# Side-chain swaps in a minibinder for a YbhB/YbcL family protein

The target is a YbhB/YbcL family Raf kinase inhibitor-like protein from Bacteroidota.

Target sequence: MLLSEKPTDFKALLVTSSAFDSGGVIPARFTCDGENINPPLQIQEIPWEAKSLVLMVEDPDAPGKMWLQWLVWNIPITHQIEENSVPGVEGANDFNKSTAYGGPCPPSGMHRYFFKVYALDILPDLVHGASKIQVEEAMQDHIIAYGELMGTYKRTPP

Starting binder sequence: DELWKAVWNFAEELVSLMTDEEAEEAIEAMKEILRNTDGGELPGYYTIYYMIQIMQAFLDERKAAR

In silico complex, binder last:
């Protein structure tokens, strides 16, 4: 199975946030215009078989490629990811290969930000700072559920 | 944020001096540069990244106003 495939025939996770509605505006405190911390997430309908969660936060509206804001694996099975937390092992993002959450910071216009959560039946054995490709290879054939929450953000022009 | 603001002002001025076709060609050329490099491997990568998006925004705004 190739990397980065979005699972369409897996069980659905329910991913929400107390900080914004699905399709709603992400509050500035979770962006480069504020505290630049991750928002809280609620995750429900996790299959009993799940052993870990993976969170990927991505911007499809960046030029050239999907921009990876945050990559976290080996998140313990939980219904809550707290704001301003490190819930698992962090991988390299597209902000100069940082591993920390990089909040929305669109240079212009409104961008969409997808908080993608995967439930896995394994605990990937990867080192801190692993790339998205490495994490996706480890996830291959182990994804049993998927859900996403989409929010938007637009910076006030200078 | 200082880089972002500087590029914003510069991009606005550049697009105002270009035809739609000239701006489109410049934007495409910059996208090609980014496709051929990894982030952080090219000095000025983030300047180009900002330029593409901000120039595109001004171009789109100008086209919509017609």

Every structure and binding effect described here is computed rather than measured.

## The binder's loops and helix 3

Q: The starting design, our first parent sequence, has no reliable placement on the target, so the contacts of its N-terminal D1 are unknown. Is it predicted to bind better with D1N?

A: No, worse. Removing the charge leaves the placement unsettled, and no contacts explain the drop.

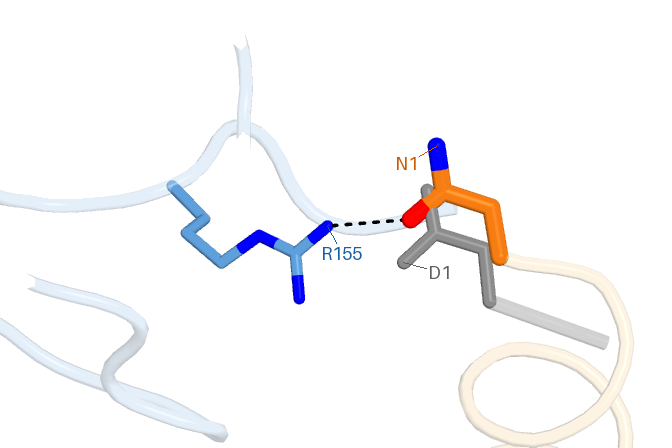
D1N near target R155, with the old side chain in gray, the new one in orange and the target's residues in blue. Here and below, any dashes link polar atoms that lie close in one sampled model; some don't hold up in repeat predictions, and the text doesn't count them.

Q: Binder Q53, in helix 3, likewise has no assignable partner. Is the Q53Y candidate predicted to be the better binder?

A: No, predicted worse. With a large aromatic ring here, the binder still finds no definite position.

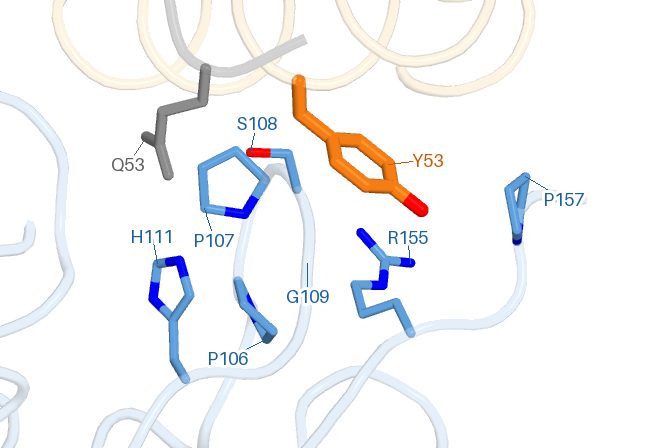
Q53Y with target P106, P107, S108 and H111 among the surrounding residues.

Q: Binder D38 lies in a loop, its contacts also uncertain. Is the D38W candidate expected to hold onto the target as well as the parent sequence?

A: No, it holds on less well in the model. The docking remains too doubtful to show why.

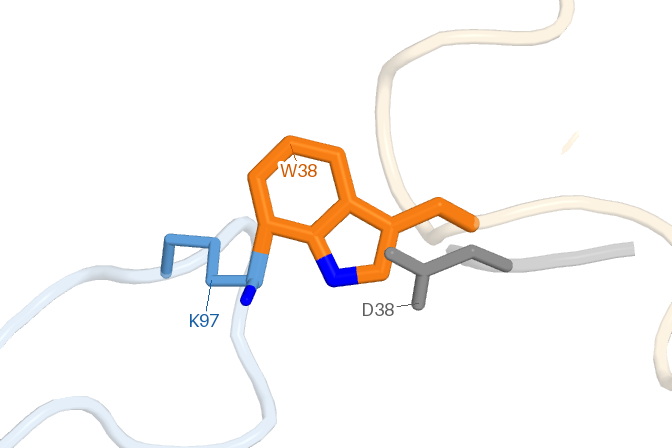
D38W beside target K97.

Q: I52 is a hydrophobic residue in binder helix 3, with no established contact. Does predicted binding improve with I52R?

A: No, it gets worse. The arginine variant has no dependable placement either, so the cause is unclear.

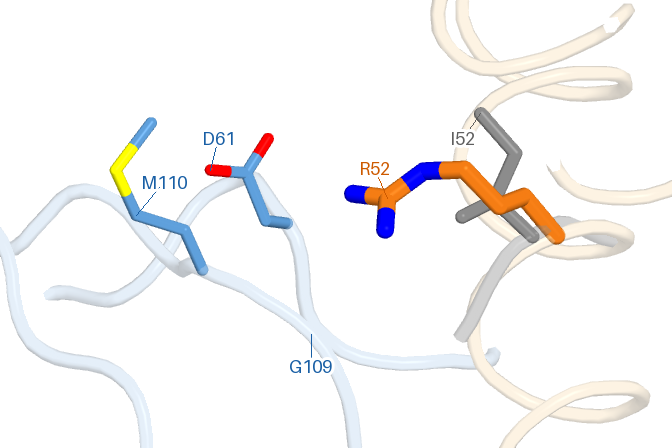
I52R near target D61, G109 and M110, with the old binder laid onto the new pose.

Q: Another swap replaces binder Q53, whose partners are still undefined. Is Q53D predicted to give the better binder?

A: Yes, predicted better, and this candidate becomes the parent sequence. The binder now docks in a definite way, with D53 against target P63 and P107. Its side chain hydrogen bonds to target H111 and to both the side chain and backbone of S108, while its own backbone also bonds to S108. A short carboxylate probably meets these closely spaced donors better than glutamine or tyrosine can.

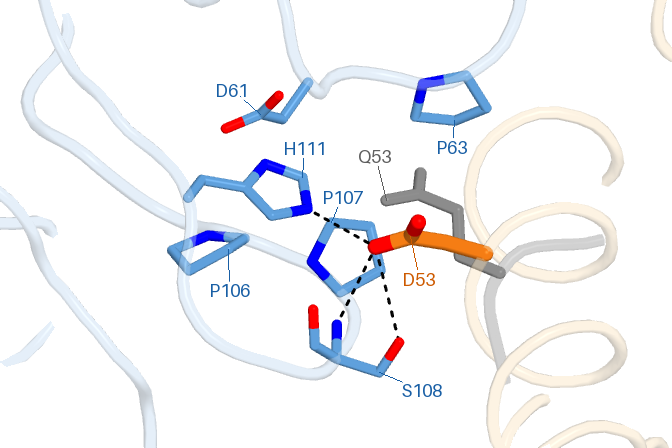
Q53D among target D61, P63, P106, P107, S108 and H111.

Q: One helical turn along, binder A57 only grazes target S108. Is the A57H candidate expected to hold on as well as before?

A: Yes, just as well, by prediction. Histidine rests more fully on S108, but the added contact brings no clear benefit, and A57 stays.

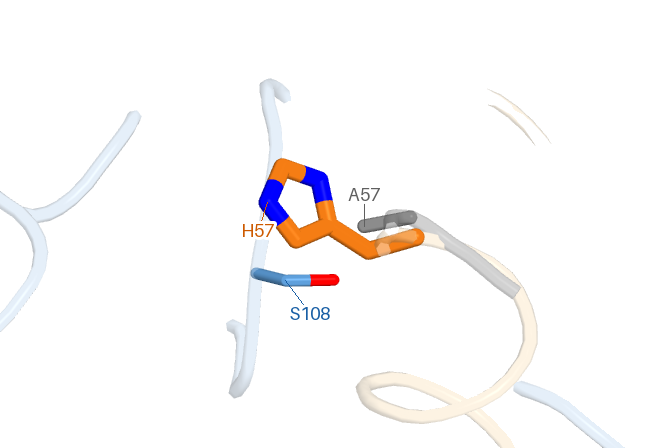
A57H beside target S108.

## Helix 2 and the loop that follows it

Q: Binder G40, in the loop between helices 2 and 3, brushes target N96 and K97. Is binding predicted to be better with G40Y?

A: No, about the same. Tyrosine lies against both residues, but binder Y46 loses its contact with target F95. Gain and loss may cancel, and the swap is not kept.

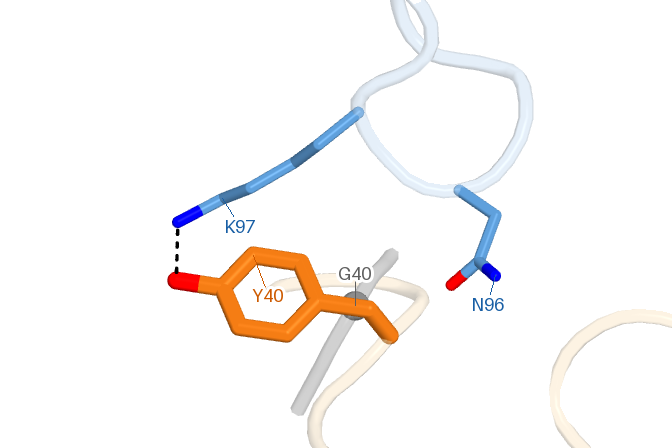
G40Y beside target N96 and K97.

Q: Binder L34, in helix 2, sits against target G64. Is the L34K candidate predicted to be the better binder?

A: No, predicted far worse. The binder no longer has a reliable placement. Leucine probably suits this close approach to the target's backbone, where a lysine charge could be shielded from water without finding a partner.

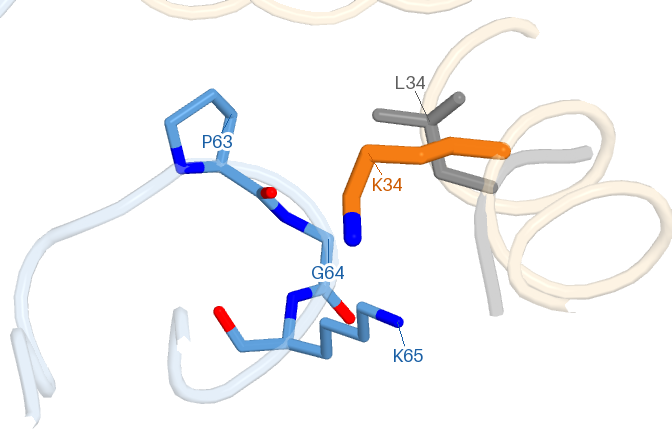
L34K near target P63, G64 and K65, with the variant laid onto the parent's pose.

## Helix 3 against target P63 and P107

Q: With D53 in the parent sequence, binder I52 touches target P63. In this setting, is the I52R candidate expected to hold on as well as before?

A: No, its predicted hold is far weaker, and the defined docking is lost. Arginine fares badly in both backgrounds, suggesting that a long, charged side chain fits poorly against the nonpolar proline ring.

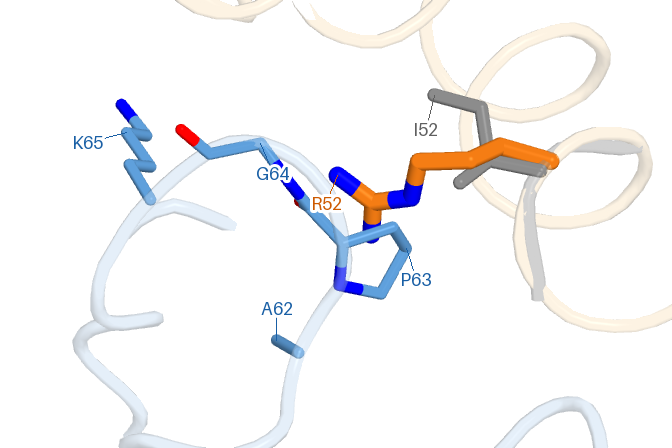
I52R near target A62, P63, G64 and K65, with the variant laid onto the parent's pose.

Q: Binder Y50, in helix 3, leans on target P107. Is the binder predicted to bind better with Y50M?

A: Yes, better, and Y50M joins the parent sequence. Methionine keeps the P107 contact, although binder L34 comes away from target G64. A flexible nonpolar chain may fit the proline more comfortably than tyrosine does, but the contacts alone do not explain the gain.

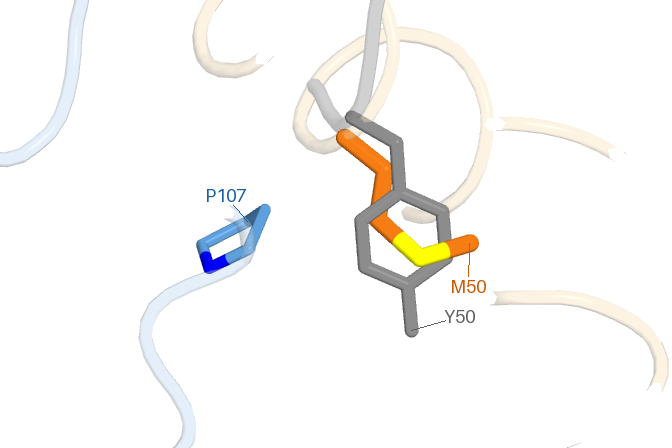
Y50M beside target P107.

Q: Binder I52 still rests on target P63. Is the I52A candidate predicted to be the better binder?

A: Yes, predicted far better, and the swap is carried forward with Q53D+Y50M. Alanine still reaches P63. In addition, binder L34 now meets P63, and binder R35 hydrogen bonds to the backbone of target G64. The small side chain probably lets helix 2 settle against this target loop, which would also fit the poor results with bulky arginine.

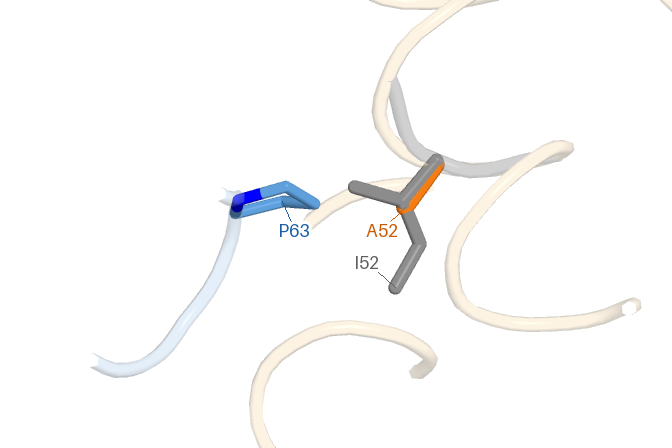
I52A beside target P63.

## Helix 1

Q: Binder W4 hydrogen bonds to the backbone of target P107 and lies against R155, P157 and P158. Is the W4F candidate expected to keep as good a hold?

A: No, it is predicted to hold on less well. Phenylalanine touches target P107, R155 and P158, but the hydrogen bond and the P157 contact are gone. Its smaller ring, which lacks tryptophan's NH donor, is the likely cause.

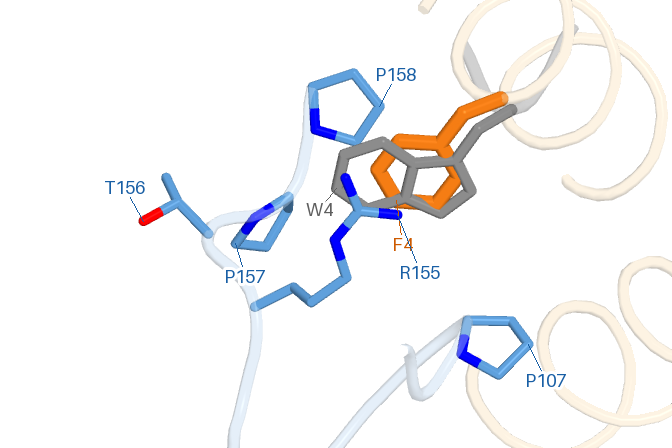
W4F with target P107, R155, T156, P157 and P158.

Q: Further along helix 1, binder S16 makes no lasting contact with the target. Does S16P improve predicted binding?

A: No, it is about the same. Proline makes no lasting contact either. Although it often disrupts helices, no clear penalty appears here. The parent sequence keeps S16.

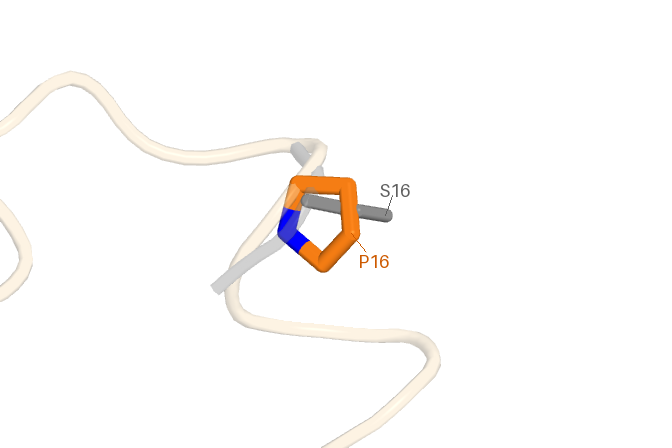
S16P, with no target residue close enough to be drawn.

## The loop facing target K97

Q: Binder G40 makes only glancing contact with target N96 and K97. Is the G40Q candidate predicted to be the better binder?

A: No, predicted comparable, so G40 stays. Glutamine touches target A92 and K97 and hydrogen bonds to the backbones of N93 and F95. Target K65 also gains a contact with binder L34 and a hydrogen bond with binder Y45. However, the salt bridge from binder D38 to target K97 is lost. This region seems able to rearrange its contacts with little net effect.

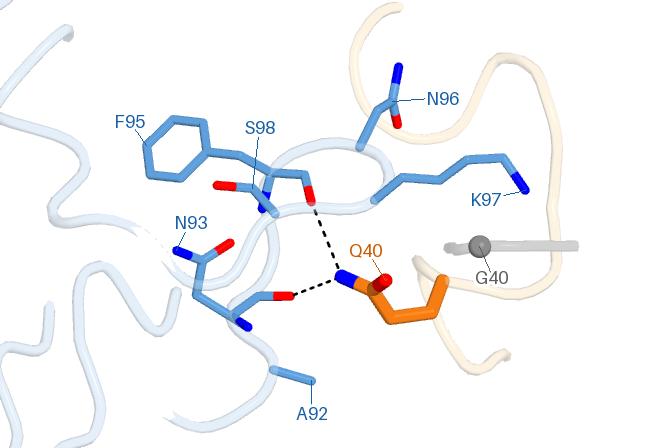
G40Q among target A92, N93, F95, N96, K97 and S98.

Q: In the parent sequence, binder D38 forms that salt bridge with target K97. Is the D38A candidate expected to hold on as well as before?

A: Yes, just as well in the model, though the swap is not adopted. Alanine has no steady partner, while binder Y45 gains a hydrogen bond to target K65. Either this compensates or the salt bridge contributes little, as is common for charge pairs exposed to water.

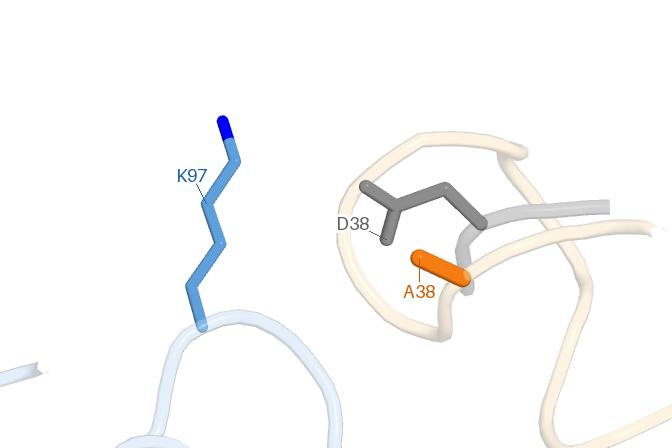
D38A beside target K97.

## Target P107, S108 and the edges of the site

Q: Binder I54, in helix 3, lies against target P107. Is binding predicted to be better with I54V?

A: No, about the same, and I54 is retained. Valine preserves the contact, so either branched nonpolar side chain appears sufficient.

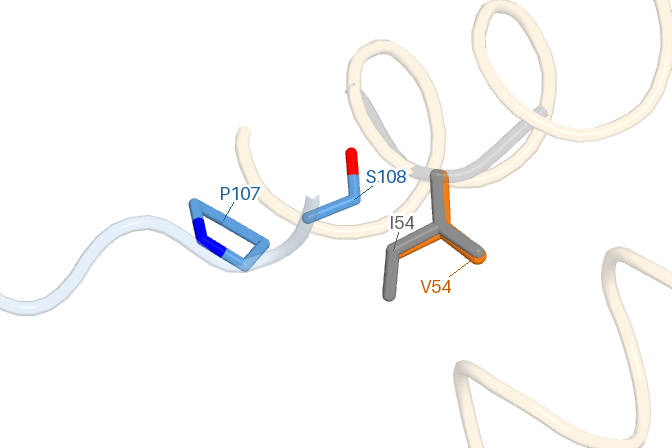
I54V beside target P107 and S108.

Q: Binder D53 touches target P63 and P107 and hydrogen bonds with S108 and H111. Is the D53L candidate predicted to be the better binder?

A: No, predicted far worse. Leucine fits against target P63, P107 and H111, and its backbone still bonds to S108, but its side chain cannot form hydrogen bonds. Binder K31 also loses contact with target G64. Since leucine roughly resembles aspartate in shape, the carboxylate's polar bonds are probably what matter.

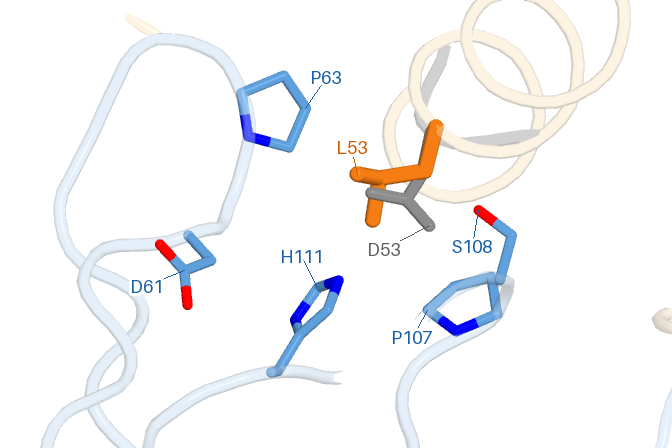
D53L among target D61, P63, P107, S108 and H111.

Q: Binder E41, in the loop before helix 3, has no persistent target partner. Is the E41D candidate expected to hold on as well as the parent sequence?

A: Yes, its predicted hold is just as good. The shorter acid keeps the charge and likewise has no steady contact, so probably little changes at the interface. E41 stays.

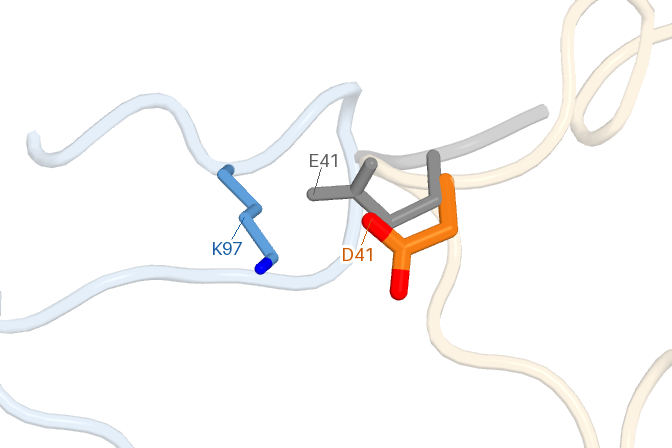
E41D near target K97.

Q: Binder W8, in helix 1, spans target S108, P157 and P158. Is the binder predicted to bind better with W8K?

A: No, far worse. Lysine reaches only P157, and binder D53 loses part of its hydrogen bonding to target S108. The broad indole ring probably both covers the prolines and steadies S108 against D53, which a slender charged chain cannot do.

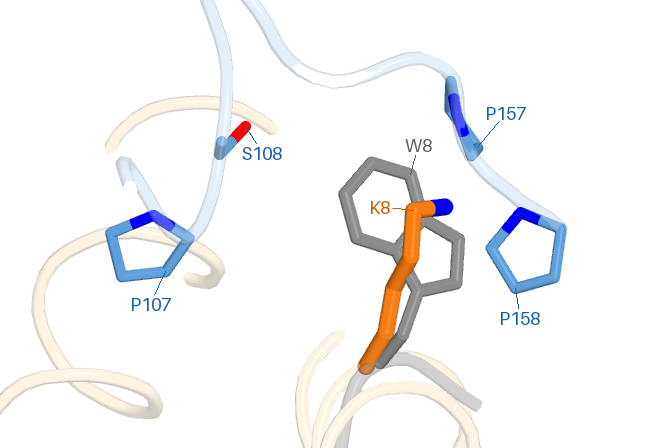
W8K with target P107, S108, P157 and P158.

## The whole interface

The best design overall carries Y50M+I52A+Q53D. It is predicted to bind far better than the starting design, and its interface is modelled with confidence.

Final binder sequence: DELWKAVWNFAEELVSLMTDEEAEEAIEAMKEILRNTDGGELPGYYTIYMMADIMQAFLDERKAAR

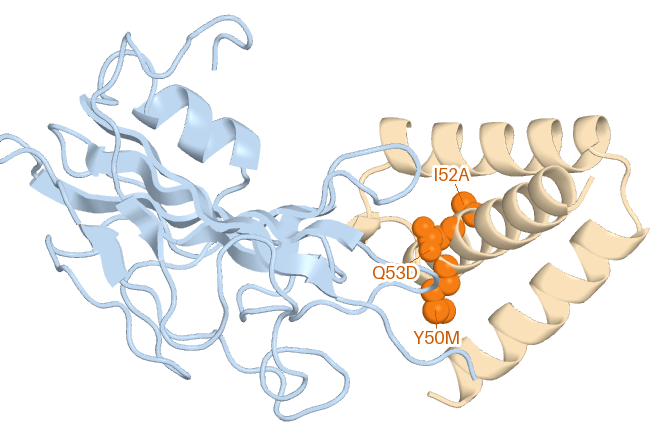
The final complex, with the target in pale blue, the binder in pale orange and the side chains changed by Y50M+I52A+Q53D as orange spheres.

The predictions favor a polar anchor surrounded by close packing on the target's prolines. The anchor is aspartate at binder position 53, hydrogen bonded to target S108 and H111, where glutamine, tyrosine and leucine all do worse. Beside it, they favor a small alanine at 52 and a nonpolar leucine at 34, both against target P63. Against target P107, methionine is preferred to tyrosine at 50, and either isoleucine or valine serves at 54.

In helix 1, the predictions favor tryptophan at both 4 and 8, linking the target's P107 and S108 to its P157 and P158. Binder Y45, Y46 and Y49 cover target W67, and binder K31 and R35 meet target G64, but no swap tests these positions.

Changes at binder positions 16, 40, 41 and 57 bring no predicted gain, even when they add contacts, and the salt bridge from binder D38 appears dispensable. The changes to avoid, by these predictions, are long, positively charged side chains at 8, 34 or 52, loss of the indole at 4, and loss of the carboxylate at 53.